# Editing an antibody Fv against a putative quinol monooxygenase

The target is a putative quinol monooxygenase from Neorhodopirellula lusitana.

Target sequence: MPNKTKVIANIRAKVGKGAEFKLELEKLVEPSRGDAGCEHYELQADIKDSDHFFMIETWVNADALAAHVETSHFQNFIKGTEALMDNIEVSEVETVR

Starting Fv, numbered sequentially along each chain: VH: EVKLEESGGGLVQPGGSMKLSCAASGFDVKDYRMDWVRQSPEKGLEWVAEIRNKKNGGAIHYAESVKGRFTVSRDDSKSSVYLQMNSLRAEDTGIYYCSGSYFRYWGQGTLVTVSA VL: QVVLTQSPGIMSASPGEKVTITCSASSSVDSIYWFQQKPGTSPKLWIYSTIILESGVPARFRGSGSGTSYSLTISRMEAEDAATYYCQQSEDGTVTFGGGTKLEIK

A model of the two together, with the target as the first chain:
Amino acid sequence: MPNKTKVIANIRAKVGKGAEFKLELEKLVEPSRGDAGCEHYELQADIKDSDHFFMIETWVNADALAAHVETSHFQNFIKGTEALMDNIEVSEVETVR
Amino acid sequence: EVKLEESGGGLVQPGGSMKLSCAASGFDVKDYRMDWVRQSPEKGLEWVAEIRNKKNGGAIHYAESVKGRFTVSRDDSKSSVYLQMNSLRAEDTGIYYCSGSYFRYWGQGTLVTVSA
Amino acid sequence: QVVLTQSPGIMSASPGEKVTITCSASSSVDSIYWFQQKPGTSPKLWIYSTIILESGVPARFRGSGSGTSYSLTISRMEAEDAATYYCQQSEDGTVTFGGGTKLEIK
């Protein structure tokens, strides 16, 4: 059986910009859940660092994930958060247990 | 483990024709956007063509430099993508890569040399 | 079509130095991809959507920019970072690459 594409996006706001950045991340969630092949899309916040977030994602395959980042809501998020964002790192993961 | 393997390159005279093949494994190619990209010392990386998966409309686009001369196609039942190249010119010389999933997957490339 | 101009074309850096490679677009684009290529190998997607590191890319790499001005930065050069880097854009279904920047280790 083909495995789903599961990723964790490690998302860091610039120091002190977390509250403002969280609002922009929240706007991204529902449109992303509507993208073709999206099976899970969940925003989580680091309880010990208000500038640090995670997006937990499952996609039917790697092409669906790649297409997601080309959508207008994703591109608008990237452009609209340039002044707030420090970086994003994506890890492709699998369920171990 | 995704693999893309290009084949069909070689030496051809100007004005000639050549067909490149890209065999895919490790994923279901029918669900993936596929592209051809070529590389030469003179021009570096140069996108050649895209072919979208059929569920997303199957759109085909070409670089202006090859439009009218090259035809990209796919055979999803054979997990393969093709590039038919006609009216070849010296400037078409290069390594031709098959690429998938918005340039995340790449084959090793196949060399095309257009020379008299 | 959008023309991408990379600068510099070739450069050297000592281990530990900060490296910045620029990519200038002839008209505004929404985002830039970056690719790393070592001799004898295929290009590798390195950074996408301007800022997002592909899985496995070291955290010392960073992408930035908007509009017509984009850059790839390495906070501290490592020997393994020596490679040619290409930027790419795909506005309106037409894909173009920059001319490349060859980064060498001193």

Every structure and effect described here is a computed prediction, not a measurement.

## Trial 1: heavy Y102G and light S55K

With heavy Y102G and light S55K, the binder is expected to bind much less tightly than the starting design, which stays the current lead. Heavy Y102, in CDR-H3, lies against the target's helical A66, A67 and E70, while light S55 only grazes target V90, S91 and E92. The variant has no reliable pose. Losing the ring and loosening the loop with glycine is a plausible cause, but the edits can't be separated.

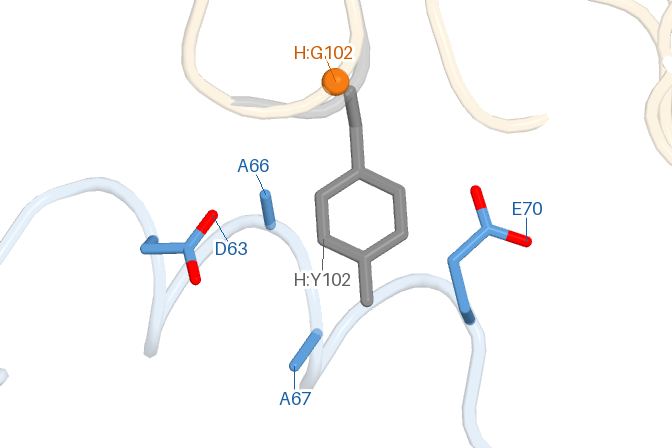
Heavy Y102G, with the old side chain in gray, the new residue in orange, and target D63, A66, A67 and E70 in blue. These views use one predicted model apiece and draw its polar contacts as dashes; the discussion ignores those that don't recur across predictions.

## Trial 2: heavy Y102R and light L53I

Incorporating heavy Y102R and light L53I is predicted to reduce affinity, so neither is kept. Light L53, in CDR-L2, touches target E89 and shares a backbone hydrogen bond with target I88. Arginine could in principle pair with target E70, but it may cover the neighbouring alanines less well than tyrosine. Without a dependable pose, that remains a guess.

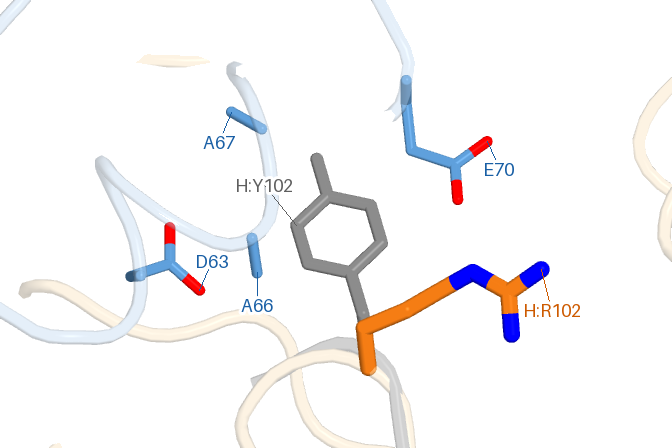
Heavy Y102R beside target D63, A66, A67 and E70.

## Trial 3: heavy Y102K and light I51M

Introduce heavy Y102K and light I51M and what you get is a predicted decline in binding. Light I51, in CDR-L2, sits on a hydrophobic patch formed by target I78, M85 and I88. Both edits trade a fairly rigid side chain for a flexible one, which may cost packing, though the variant's placement is uncertain. Both are dropped.

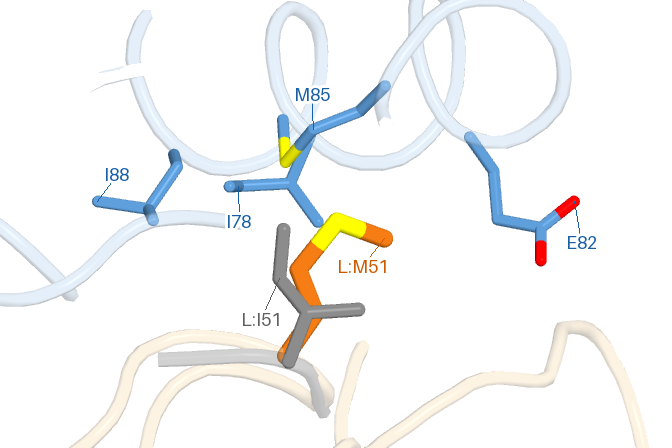
Light I51M with target I78, E82, M85 and I88.

## Trial 4: light D30F

Light D30F is expected to weaken binding and is not carried forward. In the current lead, this CDR-L1 aspartate forms a salt bridge with target K79. The new contacts are unclear, but phenylalanine cannot supply the charge. Since this edit comes alone, it is reasonable to infer that the charge pair matters.

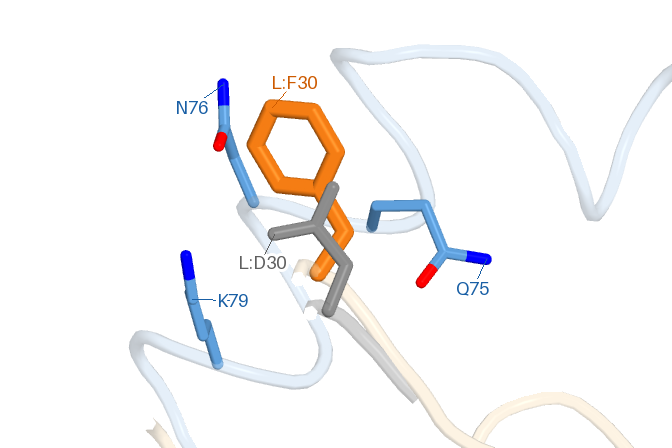
Light D30F near target Q75, N76 and K79.

## Trial 5: heavy S101D and heavy R104Y

Try heavy S101D with heavy R104Y, and modelled binding drops sharply. Both sit in CDR-H3, where S101 brushes target A62, D63 and A66, and R104 rests on target A66. No trustworthy pose emerges, but an aspartate so near target D63 could be repelled by it. The current lead stands.

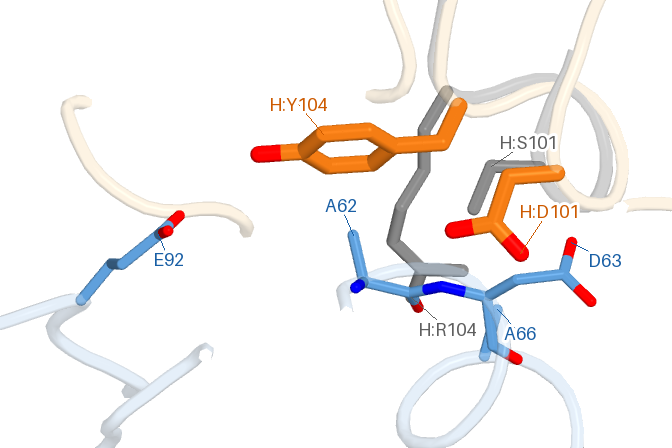
Heavy S101D and R104Y, laid onto the earlier design's pose, with target A62, D63, A66 and E92.

## Trial 6: heavy R104K and light D30F

With heavy R104K and light D30F, the Fv is expected to bind far less tightly, and both are discarded. The bridge to target K79 again loses its acid. The decline exceeds that of light D30F alone, suggesting that lysine is no substitute for heavy R104 despite its matching charge. The pose is too uncertain to show why.

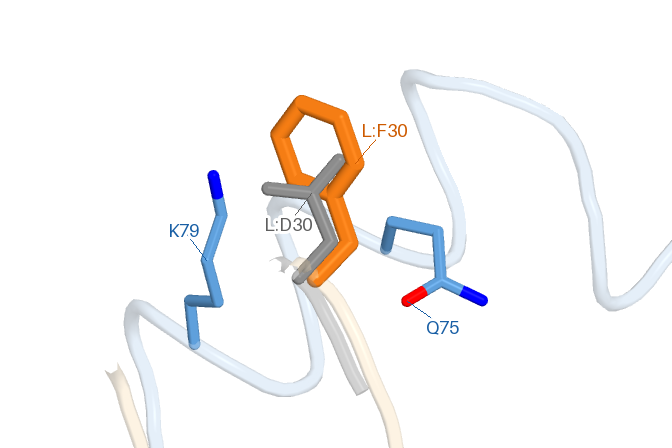
Light D30F, overlaid on the earlier design's pose, with target Q75 and K79.

## Trial 7: light I51M and light L53F

Incorporating light I51M and light L53F is predicted to cut affinity substantially, so the starting design stays. These edits reshape CDR-L2 where it meets the hydrophobic patch and the target strand at I88 and E89. A longer chain and a bulky ring may disturb that fit, although the variant cannot be placed reliably.

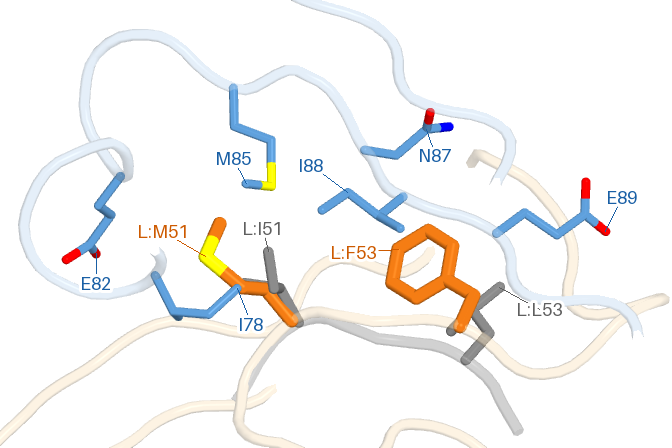
Light I51M and L53F with target I78, E82, M85, N87, I88 and E89.

## Trial 8: heavy K55A and light S49V

Introduce heavy K55A and light S49V and you get a predicted improvement in binding. Light S49, in CDR-L2, only skims target V69, F74, Q75 and I78, whereas valine settles against V69, F74 and I78. Swapping a hydroxyl for a small hydrophobic branch suits those nonpolar neighbours.

Heavy position 55, in CDR-H2, has no lasting target contact before or after. That makes valine the easier explanation, though it is not tested alone. Both edits enter the current lead.

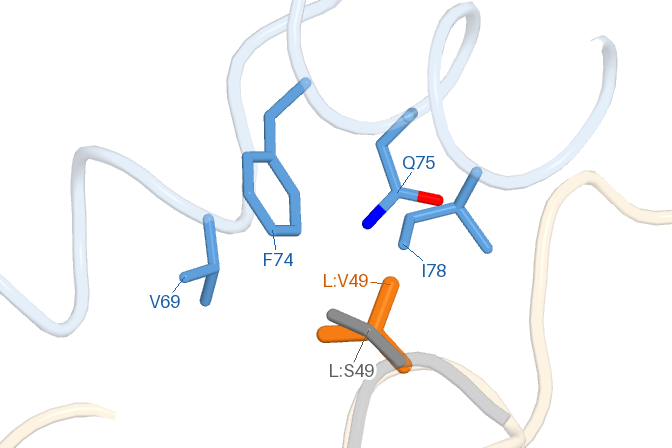
Light S49V among target V69, F74, Q75 and I78.

## Trial 9: heavy N56G and light V49S

The pairing of heavy N56G and light V49S is expected to weaken binding greatly and is set aside. It removes the valine lying on target V69, F74 and I78, plus a CDR-H2 asparagine that lightly touches target A36, D63 and A67. No clear pose results. This fits a useful role for valine, but the glycine may also contribute.

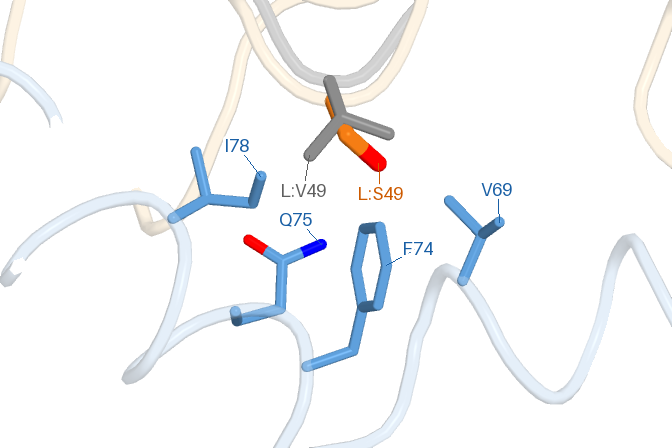
Light V49S among target V69, F74, Q75 and I78.

## Trial 10: heavy Y32F and light D30F

Try heavy Y32F with light D30F, and computed binding falls steeply. Heavy Y32, in CDR-H1, leans on target N61, A62 and D63, and phenylalanine keeps its ring without the hydroxyl. Light D30F is already unfavorable alone and the new pose is unresolved, so the hydroxyl's value stays open. Neither edit is kept.

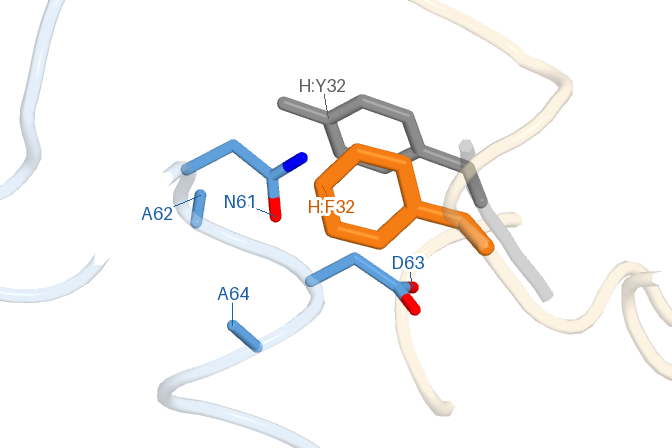
Heavy Y32F, laid onto the earlier design's pose, with target N61, A62, D63 and A64.

## Trial 11: heavy R33L and light Y33N

With heavy R33L and light Y33N, expect much looser binding, which leaves the current lead unchanged. Heavy R33, in CDR-H1, makes a backbone hydrogen bond to target D63, and light Y33, in CDR-L1, hydrogen-bonds to target E70. Leucine removes a positive charge near an acid, and asparagine may be too short to reach target E70. There is no firm pose to check either idea against.

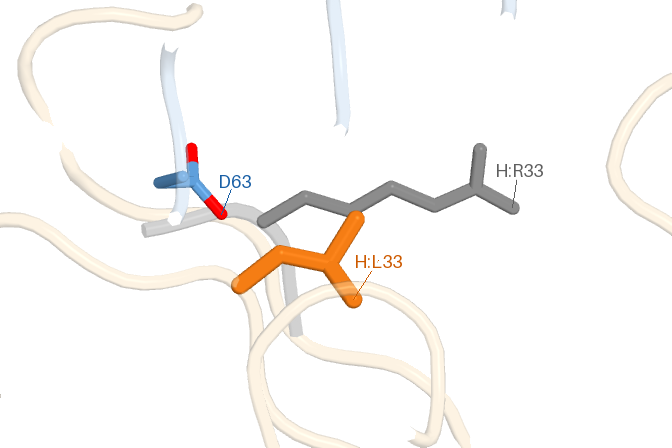
Heavy R33L next to target D63.

## Trial 12: heavy S101A

Incorporating heavy S101A is predicted to boost affinity, and it joins the current lead. By this stage the serine hydrogen-bonds to target D63. Alanine gives up that bond and only grazes target A62, D63 and A66.

The gains appear elsewhere: heavy Y32 hydrogen-bonds to the backbone of target A62, light I51 reaches target N87, and light L53 regains its backbone bond with target I88. A small nonpolar residue here seems to let both chains seat better, which can be worth more than one local hydrogen bond.

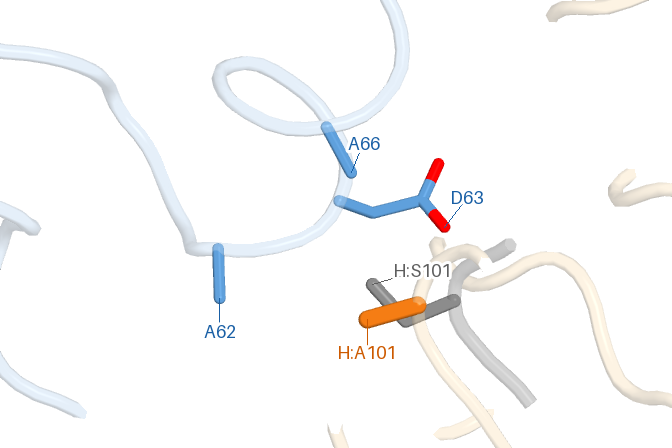
Heavy S101A with target A62, D63 and A66.

## Trial 13: heavy D28V and light I51T

Introduce heavy D28V and light I51T and the result is a large predicted decline in binding, so neither stays. Heavy D28, in CDR-H1, makes no consistent target contact, while light I51 rests against target I78, M85 and N87. Threonine keeps the branching but is smaller and polar, probably a poor match for this mostly greasy patch. The variant's own contacts are uncertain.

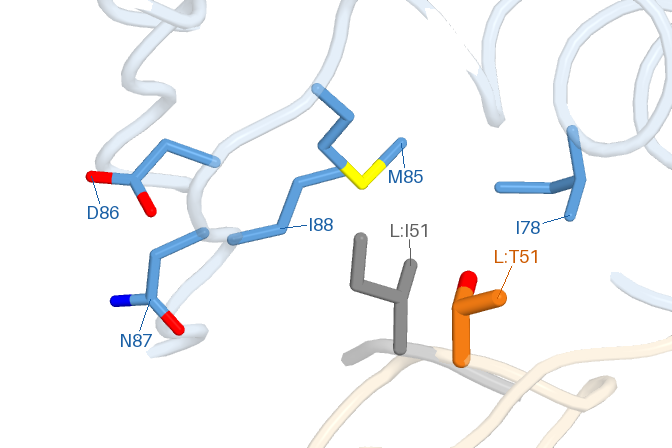
Light I51T with target I78, M85, D86, N87 and I88.

## Trial 14: heavy R104S and light I52Y

Together, heavy R104S and light I52Y are expected to weaken binding severely, and both are dropped. Heavy R104 has no persistent target contact in the current lead, but light I52, in CDR-L2, nestles among target F74, I88 and V90. Tyrosine may be too large for that spot, though there is no reliable pose to confirm crowding.

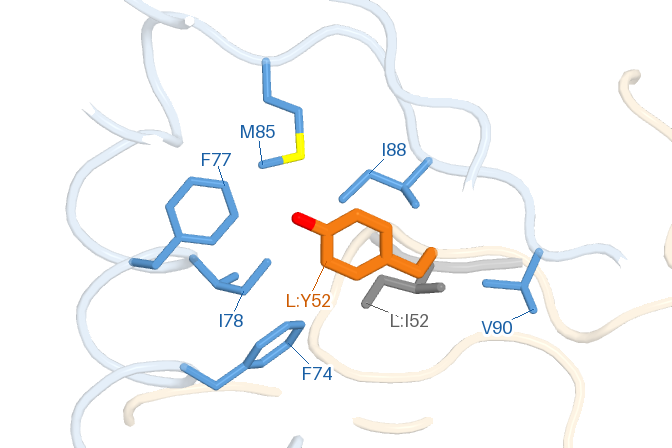
Light I52Y, overlaid on the earlier design's pose, with target F74, F77, I78, M85, I88 and V90.

## Trial 15: heavy R33I and light I51F

Try heavy R33I with light I51F, and modelled binding drops a long way. The heavy edit again removes a positive charge beside target D63, while the light edit puts a ring where isoleucine meets target I78 and M85. Shape may matter there as much as hydrophobicity, but the pose is unsettled and either edit could be responsible. The current lead holds.

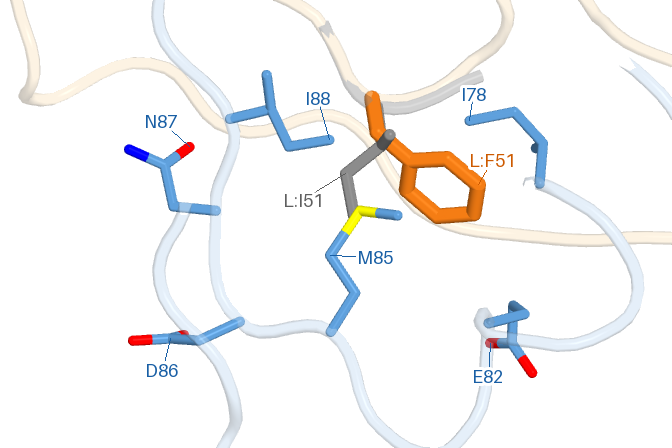
Light I51F with target I78, E82, M85, D86, N87 and I88.

## Trial 16: light D30E and light L53Y

With light D30E and light L53Y, the binder is expected to bind much less tightly, so neither is adopted. Glutamate keeps the charge yet loses the salt bridge, only brushing target Q75 and K79. Tyrosine preserves leucine's backbone bonds to target I88 and V90 but lies against target N87 instead of E89.

Nearby, light I51 and light R62 lose contact with target N87, and light S55 loses its hydrogen bond to the backbone of target E92. Light I52 picks up target I78, apparently too little to offset these losses.

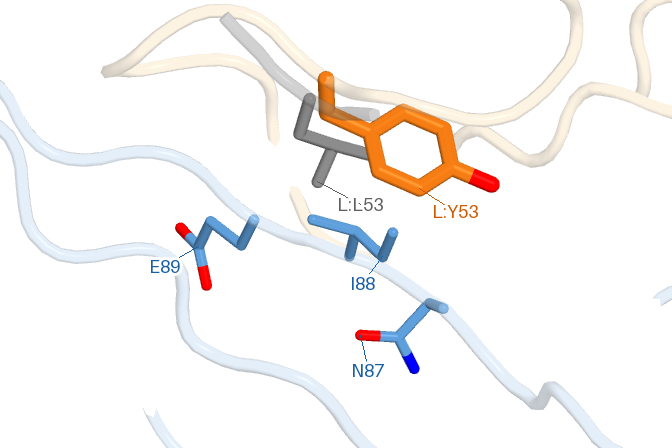
Light L53Y along target N87, I88 and E89.

## Trial 17: heavy V29L and light Y33K

Incorporating heavy V29L and light Y33K is predicted to boost affinity greatly, and both pass into the current lead. Lysine replaces tyrosine's hydrogen bond to target E70 with a salt bridge. The gain comes despite lost contacts between heavy Y32 and target A62, light I51 and target N87, and the backbones of light L53 and target I88.

The new charge pair is the likeliest reason. Heavy position 29, in CDR-H1, has no stable target contact with either residue, but an indirect effect on its loop can't be excluded.

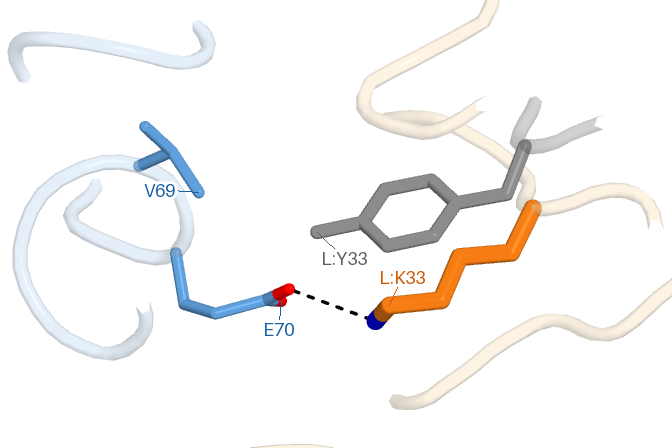
Light Y33K beside target V69 and E70.

## Trial 18: heavy Y102K and light I52L

Introduce heavy Y102K and light I52L and you get a decline in computed binding, so neither is retained. Heavy Y102 covers target D63, A66, A67 and E70. Lysine adds a salt bridge to target E70 but lets go of D63 and A67. Leucine at light 52 keeps target F74 and I88 while trading V90 for I78, and light I51 loses target I88.

Meanwhile, heavy Y32 regains target A62 and heavy R33 forms a salt bridge with target D63. The added bridges seem not to repay the altered packing, perhaps because target E70 already has light K33 as a partner.

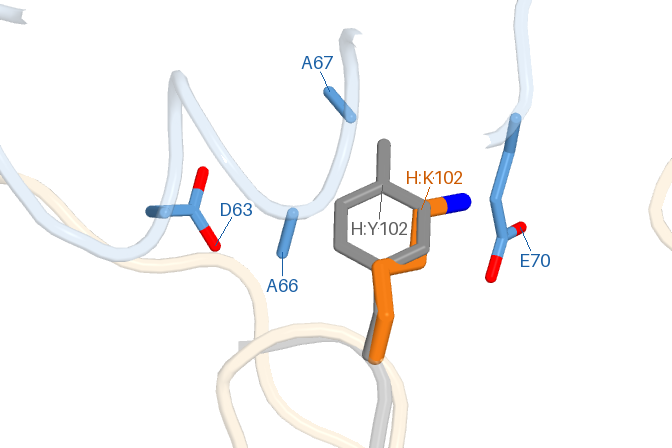
Heavy Y102K beside target D63, A66, A67 and E70.

## What this target wants from a binder

The best design carries heavy V29L, K55A and S101A with light Y33K and S49V. It is predicted to bind far better than the start, and its interface is modelled with confidence.

Final sequence: VH: EVKLEESGGGLVQPGGSMKLSCAASGFDLKDYRMDWVRQSPEKGLEWVAEIRNKANGGAIHYAESVKGRFTVSRDDSKSSVYLQMNSLRAEDTGIYYCSGAYFRYWGQGTLVTVSA VL: QVVLTQSPGIMSASPGEKVTITCSASSSVDSIKWFQQKPGTSPKLWIYVTIILESGVPARFRGSGSGTSYSLTISRMEAEDAATYYCQQSEDGTVTFGGGTKLEIK

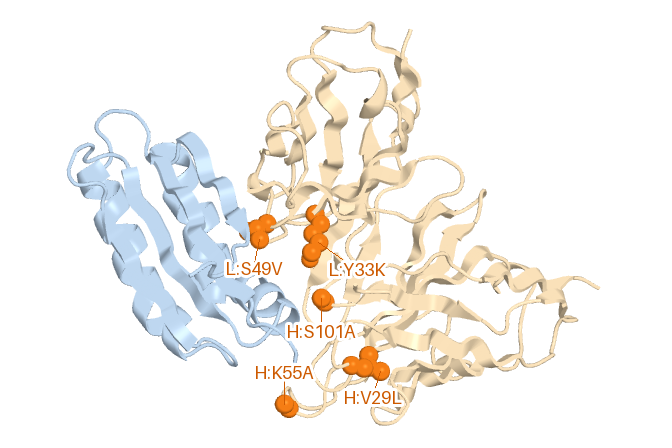
The whole final complex, with the target in pale blue, the binder in pale orange and the side chains that differ from the start as orange spheres.

The predictions favor compact, branched hydrophobic residues in CDR-L2. Light V49, I51 and I52 together cover target V69, F74, I78, M85, I88 and V90. Around that patch they favor well-placed charges: light D30 against target K79, light K33 against target E70, and heavy R104, which ends up paired with target E92.

Along the target stretch from N61 to E70, the preferred arrangement is tyrosine at heavy 32 and 102, arginine at heavy 33, and a small nonpolar alanine at heavy 101. Two unedited residues add support, light S31 hydrogen-bonding to target Q75 and light Y48 touching target V69.

The predictions argue against replacing light D30, even with glutamate, exchanging the ring of heavy Y102 for glycine or a basic residue, and putting an acid at heavy 101. They also disfavor aromatics at light 51 through 53 and polar residues at light 49 or 51. Only light D30F and heavy S101A are tested alone, so the other preferences are inferences from paired edits and their contacts.